The target was a DUF2249 domain-containing protein from Carboxydocella. Its site combined an acidic helical surface with neighbouring strand and loop residues, several of them hydrophobic.

Target sequence: MSDWQVDLRNLHGQKKVERVKEVVSQVGPVDTLNIVFDRVDPVFTDEVVDILEENGFAWQPKGSEEGYYIQARRLH

Starting nanobody: QVQLQESGGGLVQAGGSLRLSCAASGNLTNILLSGWYRQAPGKEREFVAGIWGNGFTVYADSVKGRFTISRDNAKNTVYLQMNSLKPEDTAVYYCAVFERNLSRRRKLLEYWGQGTQVTVSS

Modelled complex:
């Protein structure tokens, strides 16, 4: 059981999407994935959520003092 | 087909409070985010506060602790309670709803209100 974190705040454009795709392939069935965003961006969030759902993750958005992130877990 | 109507804007003295409302007409089935944006003259539109489909809230740093977003699902209405208002909060406030279309061809649908003016005098 592992906690993964993907920090998107210092990546640009297509590299954000590529990084999310790369990490989701590595996250195991009992692991937690936290994805940290630099801002609330509904269009980009939808894109990330599509990737998560296509790879069998449940997800929920969360806030923190330092910003906004999505917490996800693989269902299978 | 979905229309958003803001209300509650106006003129208020610094330190005062206002409550904005955003009523949605039509069917919204899979809301990703409901929220408020604002635009001051000569500036870009900026995010203010949002409430995700699951109920979690998120705020811009500039309003955190002063503004509260809430939702009444029975009335299909989103509220923004604005306390401790400052002159720099002066802007047109826009309600926005982002809906995920789960049909065969997925598409994020954006709905925007017409805007309501908030003016905070010093």
């Amino acid at each position: 059981m592992s906690d993964w974190q993907v920090d998107l705040r210092n990546l640009h454009g297509q590299k954000k999407v590529e990084r999310v795709k790369e990490v989701v392939s590595q996250v195991g069935p009992v692991d937690t994935l936290n994805i940290v965003f630099d801002r609330v961006d509904p269009v980009f969030t939808d894109e990330v959520v599509d990737i998560l759902e296509e790879n069998g993750f449940a997800w929920q958005p969360k806030g923190s003092e330092e910003g906004y992130y999505i917490q996800a877990r693989r269902l299978h | 087909q979905v229309q958003l109507q803001e209300s509650g804007g106006g003129l208020v003295q610094a330190g005062g409070s206002l409550r904005l409302s955003c009523a949605a007409s039509g069917n919204l089935t899979n809301i990703l985010l409901s929220g408020w944006y604002r635009q001051a003259p000569g500036k870009e539109r900026e995010f203010v506060a949002g409430i995700w489909g699951n109920g979690f809230t998120v705020y811009a740093d500039s309003v955190k602790g002063r503004f509260t977003i809430s939702r009444d699902n029975a009335k299909n209405t989103v509220y923004l309670q604005m306390n401790s208002l400052k002159p720099e909060d002066t802007a047109v406030y826009y309600c926005a709803v982002f809906e995920r279309n789960l049909s065969r061809r997925r598409k994020l649908l954006e709905y925007w209100g017409q805007g309501t003016q908030v003016t905070v005098s010093s």

Residues are numbered sequentially along each chain, not by an antibody scheme. All structures and outcomes came from computational prediction, so real binding may differ. Each design was compared with its parent, the best design up to that point.

## Design 1: across the CDRs

Changing leucine 32 to tyrosine, asparagine 54 to leucine, phenylalanine 56 to proline and arginine 106 to tyrosine gave a poorer predicted binder. The original residues had touched target Pro42, Asp46, Pro61 and Lys62 and formed a salt bridge with Glu53. The variant could not be placed reliably, leaving the cause unclear, and the parent was kept.

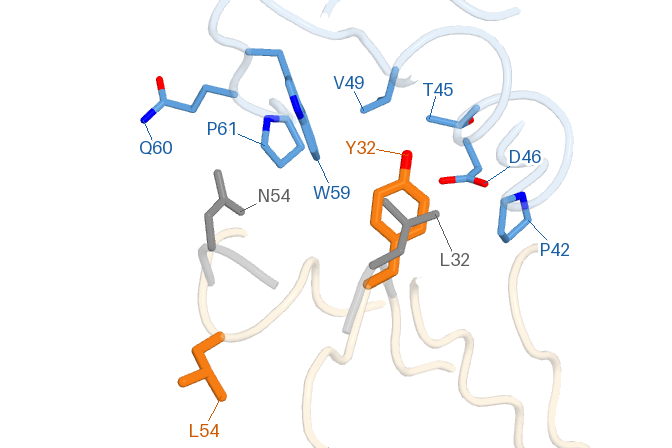
Leucine 32 to tyrosine and asparagine 54 to leucine, with old side chains gray, new ones orange, and target residues including Pro42, Asp46 and Pro61 blue. The close-ups each come from a single predicted structure, whose polar contacts are dashed; only those that persist from model to model count as bonds in the text.

## Design 2: positions 33, 100 and 106

With leucine 33 to methionine, arginine 100 to lysine and arginine 106 to leucine, predicted binding was weaker. Binder Met33 still met target Pro42, and the lysine kept salt bridges to target Asp46 and Asp50. However, both arginines had also paired with target Glu53, and neither replacement did, which may explain the decline.

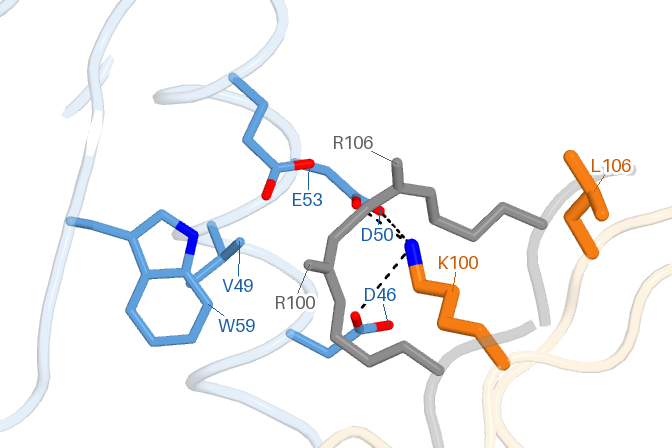
Arginine 100 to lysine and arginine 106 to leucine, beside target Asp46, Asp50 and Glu53.

## Design 3: positions 98, 100 and 108

Phenylalanine 98 to leucine, arginine 100 to tyrosine and leucine 108 to valine made predicted affinity far lower. The parent's residues had covered target Pro42 and Val43 and paired with the acidic helix. No dependable complex emerged, plausibly because packing and charge were disturbed together.

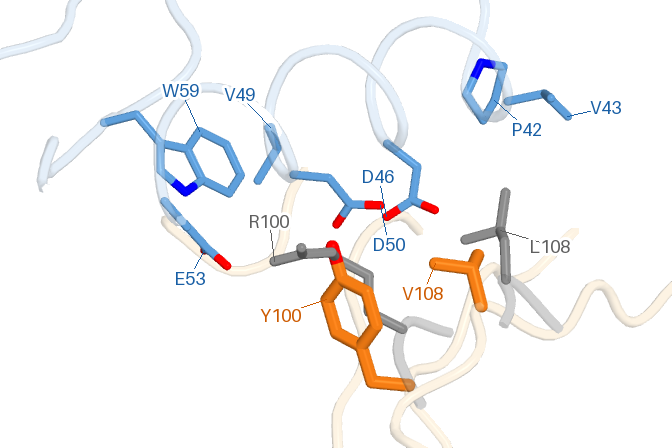
Arginine 100 to tyrosine and leucine 108 to valine, overlaid on the parent's pose near target Val43, Asp46 and Asp50.

## Design 4: position 52

The substitution of tryptophan 52 to valine produced a design predicted to bind more weakly. The broad ring had spanned target Val40, Thr45, Pro61 and Tyr68. Valine touched target Pro61, Lys62 and Tyr68, and nearby contacts rearranged, suggesting that it was too small for this surface.

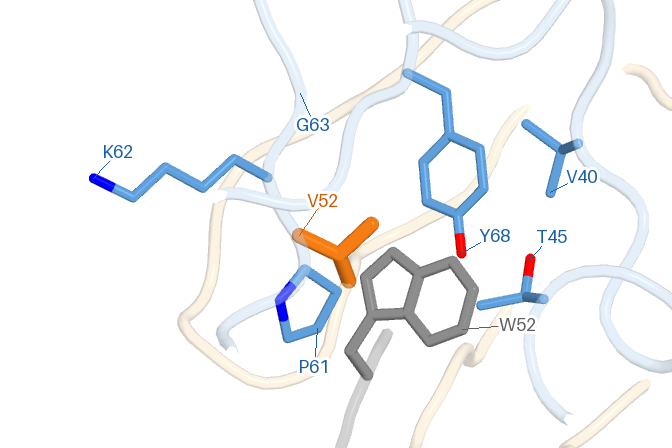
Tryptophan 52 to valine, among target Val40, Thr45, Pro61 and Tyr68.

## Design 5: an acid at 98

Predicted binding was much weaker after changing phenylalanine 98 to glutamate. The ring had rested against target Pro42, whereas the variant had no convincing placement. Burying a charge against nonpolar proline, close to an acidic helix, was probably costly.

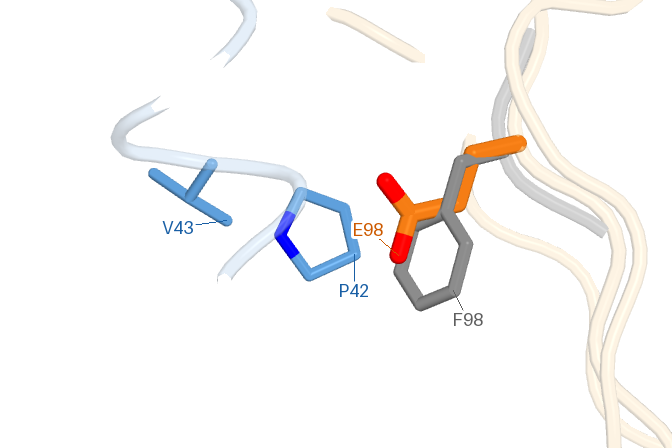
Phenylalanine 98 to glutamate, overlaid on the parent's pose beside target Pro42 and Val43.

## Design 6: leucine at 98

Phenylalanine 98 to leucine, on its own, gave a far poorer predicted binder. Although leucine is hydrophobic, the complex was again uncertain, so hydrophobicity alone seemed insufficient against target Pro42. This substitution could by itself have accounted for the outcome of design 3.

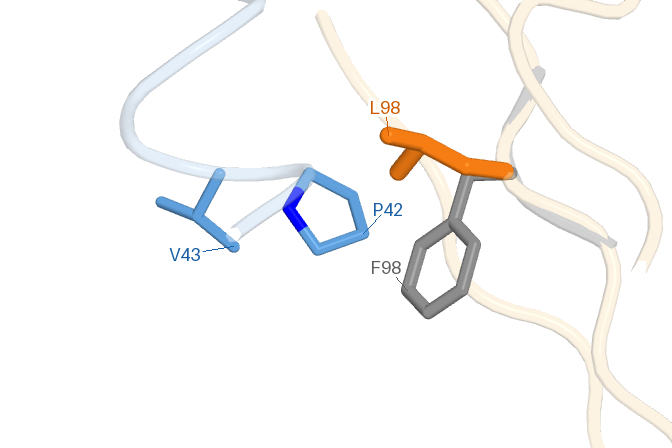
Phenylalanine 98 to leucine, superimposed on the parent's pose with target Pro42 and Val43.

## Design 7: valine at 98

Changing phenylalanine 98 to valine left predicted affinity far lower. No trustworthy arrangement replaced the contact with target Pro42. Together, the replacements suggested a need for the flat aromatic face, which commonly stacks well against proline.

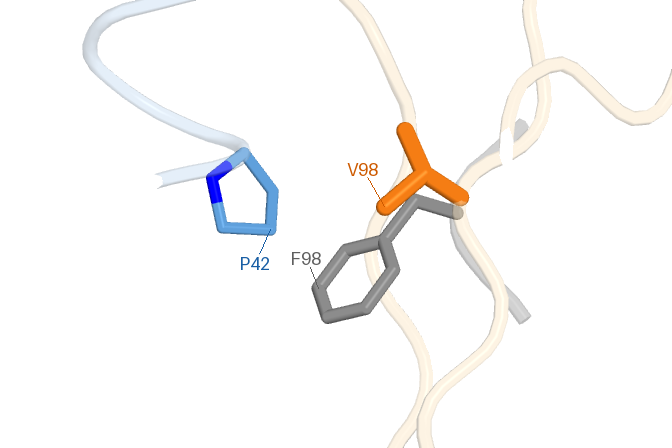
Phenylalanine 98 to valine, next to target Pro42.

## Design 8: position 100

With arginine 100 to glutamate, the nanobody was predicted to bind much more weakly. Arginine had lain against target Val49 while forming salt bridges with Asp46, Asp50 and Glu53. The variant's position was unresolved, but a negative charge would probably be repelled by that cluster.

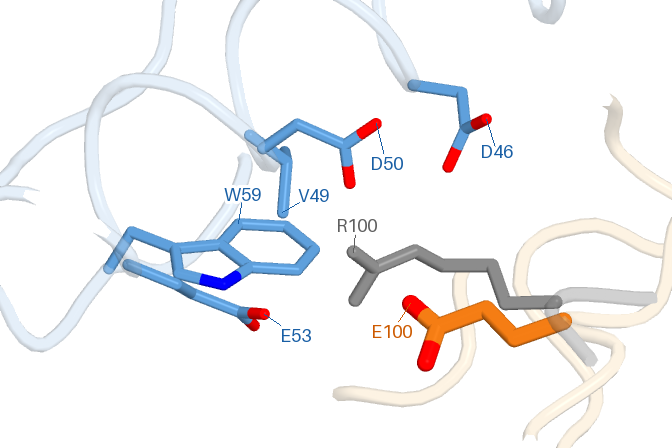
Arginine 100 to glutamate, overlaid on the parent's pose near target Asp46, Asp50 and Glu53.

## Design 9: position 32

Leucine 32 to tryptophan weakened predicted binding. Leucine had touched target Pro42 and Asp46, while tryptophan left Pro42 and spread across Thr45, Asp46, Val49 and Trp59. Binder Trp52 also lost target Val40, so the extra bulk may have unsettled neighbouring packing. The starting nanobody remained the parent.

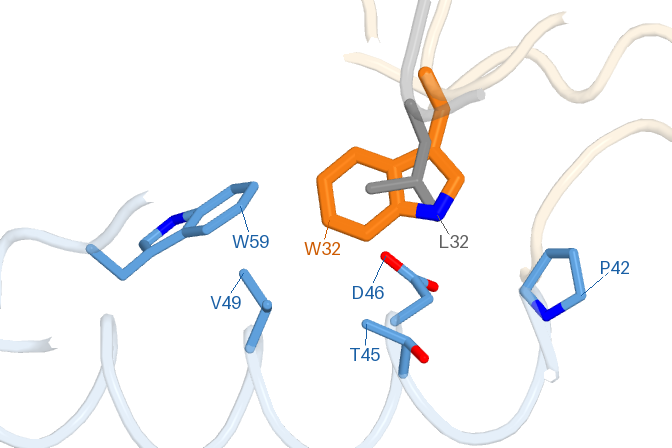
Leucine 32 to tryptophan, with target Pro42, Thr45, Asp46, Val49 and Trp59.

## Design 10: position 108

Leucine 108 to tyrosine yielded a better predicted binder, which became the parent. Leucine had contacted target Pro42, Val43 and Asp46, but tyrosine kept only Val43. Elsewhere, binder Leu32, Phe47 and Val58 gained target Trp59, Glu65 and Ser64, respectively, while binder Asn54 loosened from target Pro61. The benefit may therefore have come from the way the whole interface settled.

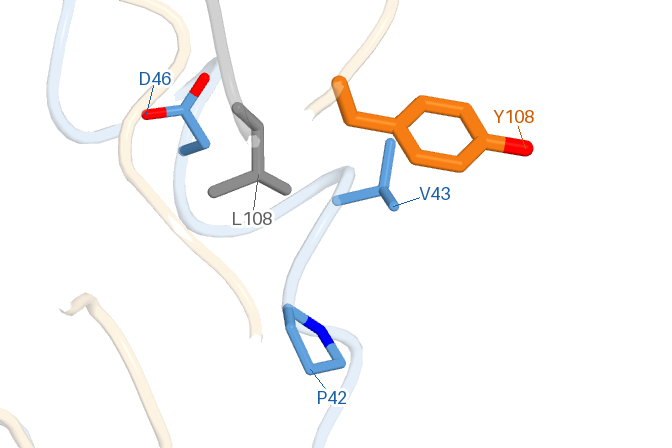
Leucine 108 to tyrosine, beside target Pro42, Val43 and Asp46.

## Design 11: positions 32, 33, 54 and 100

Predicted affinity was far lower with leucine 32 to glycine, leucine 33 to isoleucine, asparagine 54 to proline and arginine 100 to phenylalanine. No reliable complex was obtained. Glycine removed a side chain that had met target Pro42, Thr45, Asp46 and Trp59, and phenylalanine could not form the arginine's salt bridges. Either loss could have contributed.

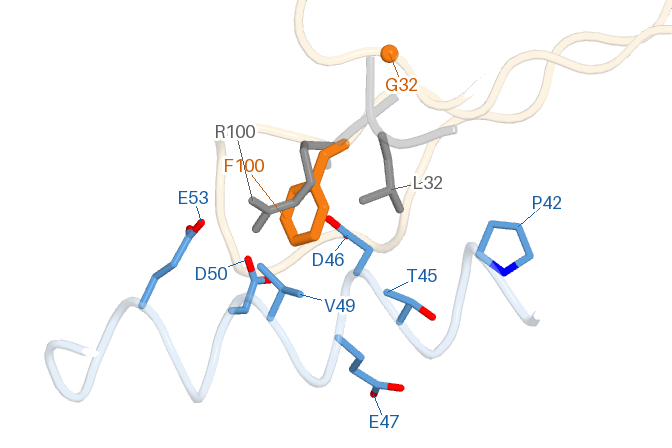
Arginine 100 to phenylalanine and leucine 32 to glycine, overlaid on the parent's pose near target Pro42, Asp46 and Asp50.

## Design 12: positions 54, 59 and 108

Combining asparagine 54 to leucine, tyrosine 59 to phenylalanine and tyrosine 108 to threonine lowered predicted affinity. Binder Thr108 gained a hydrogen bond to target Asp46, but the nanobody shifted. Its Leu54 found no lasting partner, and its residue 59 lost a backbone hydrogen bond with target Glu65. The local gain apparently did not offset the wider disruption.

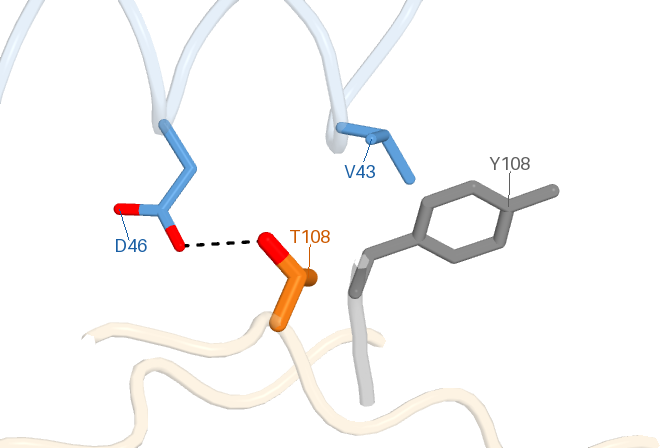
Tyrosine 108 to threonine, beside target Val43 and Asp46.

## Design 13: positions 32, 52, 56 and 100

Leucine 32 to serine, tryptophan 52 to arginine, phenylalanine 56 to histidine and arginine 100 to tyrosine made a much poorer predicted binder. Its placement was uncertain. More polar side chains replaced those lying on target Pro42, Gln60, Pro61 and Tyr68, and the charge facing the acidic helix disappeared, probably undermining both parts of the site.

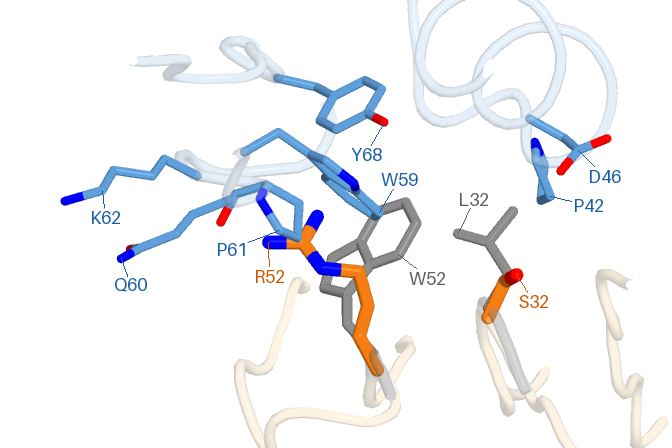
Tryptophan 52 to arginine and leucine 32 to serine, superimposed on the parent's pose near target Pro42, Pro61 and Tyr68.

## Design 14: position 34 and CDR2

With serine 34 to threonine, tryptophan 52 to phenylalanine, asparagine 54 to glutamine and phenylalanine 56 to asparagine, predicted binding was stronger. Binder Phe52 retained target Pro61 and Tyr68 while giving up Val40 and Thr45. Where binder Asn54 had only grazed the strand, the longer Gln54 hydrogen-bonded to the backbone of target Trp59. Binder residue 56 traded packing against target Gln60 for a hydrogen bond to the Pro61 backbone, and binder residue 34 still made no steady contact.

Amides suit exposed backbone groups, which may explain the gain, although no substitution was tested alone. All were carried forward.

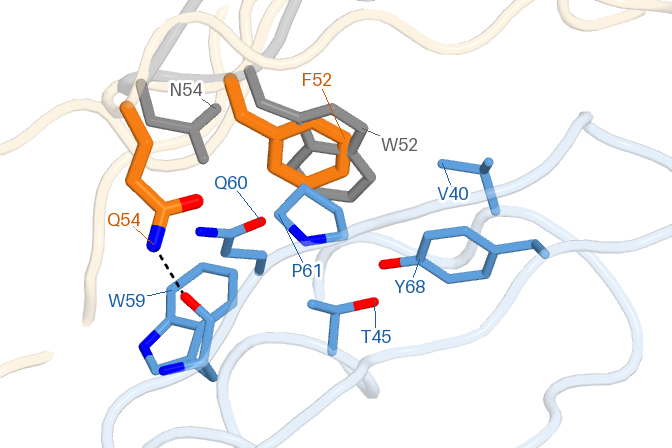
Tryptophan 52 to phenylalanine and asparagine 54 to glutamine, with target Trp59, Pro61 and Tyr68.

## Design 15: positions 99, 102 and 105

After glutamate 99 to phenylalanine, leucine 102 to tyrosine and arginine 105 to glycine, the nanobody was predicted to bind more tightly and became the parent. None of the old residues had consistently touched the target. Now binder Tyr102 hydrogen-bonded to target Glu53 and binder Phe99 brushed target Asp46, although binder Tyr108 left target Val43. The new bond and the removal of a negative charge near the acidic helix may both have helped.

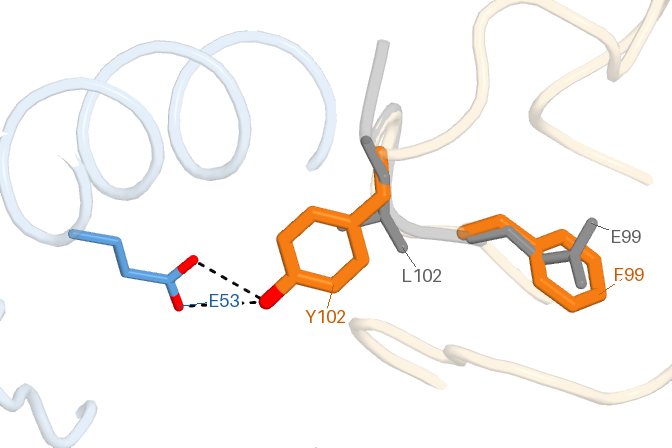
Leucine 102 to tyrosine and glutamate 99 to phenylalanine, with target Glu53.

## Design 16: position 57

Threonine 57 to phenylalanine made predicted binding far weaker and was discarded. Threonine had only skimmed target Gly63, and phenylalanine scarcely reached target Gln60. Yet the nanobody moved, separating its Gln54 from target Trp59 and its Phe47 from target Glu65, while its Tyr108 regained target Val43. Accommodating the ring may have pulled CDR2 out of alignment.

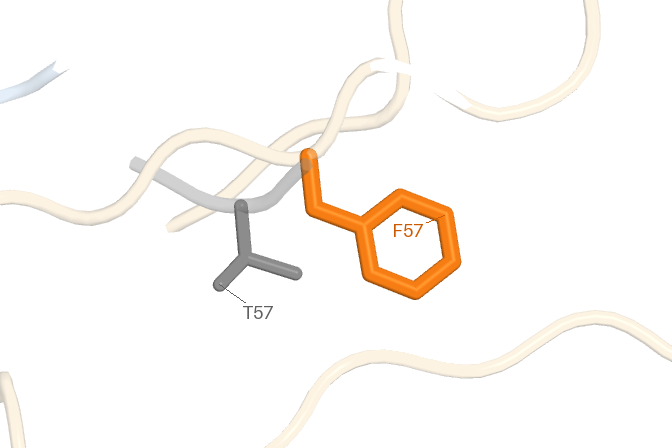
Threonine 57 to phenylalanine, with no target residue near enough to be drawn.

## What the predictions favored

Design 15 was the best overall, with far higher predicted affinity than the start. It combined the substitutions of designs 10, 14 and 15.

Final nanobody: QVQLQESGGGLVQAGGSLRLSCAASGNLTNILLTGWYRQAPGKEREFVAGIFGQGNTVYADSVKGRFTISRDNAKNTVYLQMNSLKPEDTAVYYCAVFFRNYSRGRKYLEYWGQGTQVTVSS

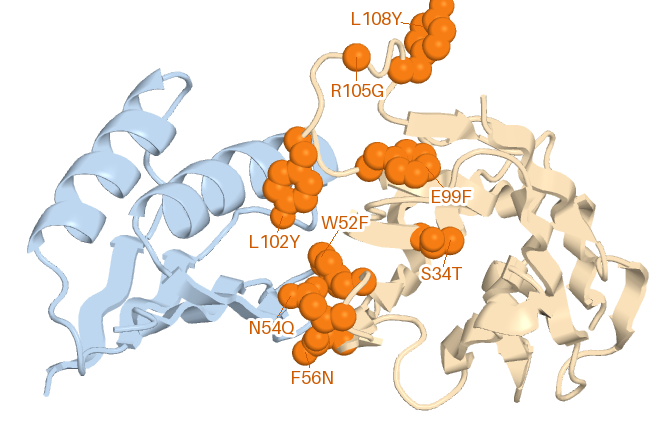
The final complex, with the target pale blue, the binder pale orange and side chains that differ from the start as orange spheres.

At the helix, the predictions favored binder Arg100 against target Asp46, Asp50 and Glu53, with binder Tyr102 offering a further hydrogen bond. Around target Pro42, they favored the binder's aromatic Phe98, accompanied by the moderately sized, hydrophobic Leu32 and Leu33. Tyrosine was preferred at binder position 108, perhaps indirectly.

Along the strand, the favored combination placed an aromatic binder residue 52 against target Pro61 and Tyr68, with amides at binder positions 54 and 56 bonding to the target backbone. Binder Phe47, Val58, Tyr59 and Asp61 engaged the target's loops.

The predictions argued against reversing the charge at binder position 100, removing the ring at 98 or 52, and adding a bulky ring at 32 or 57.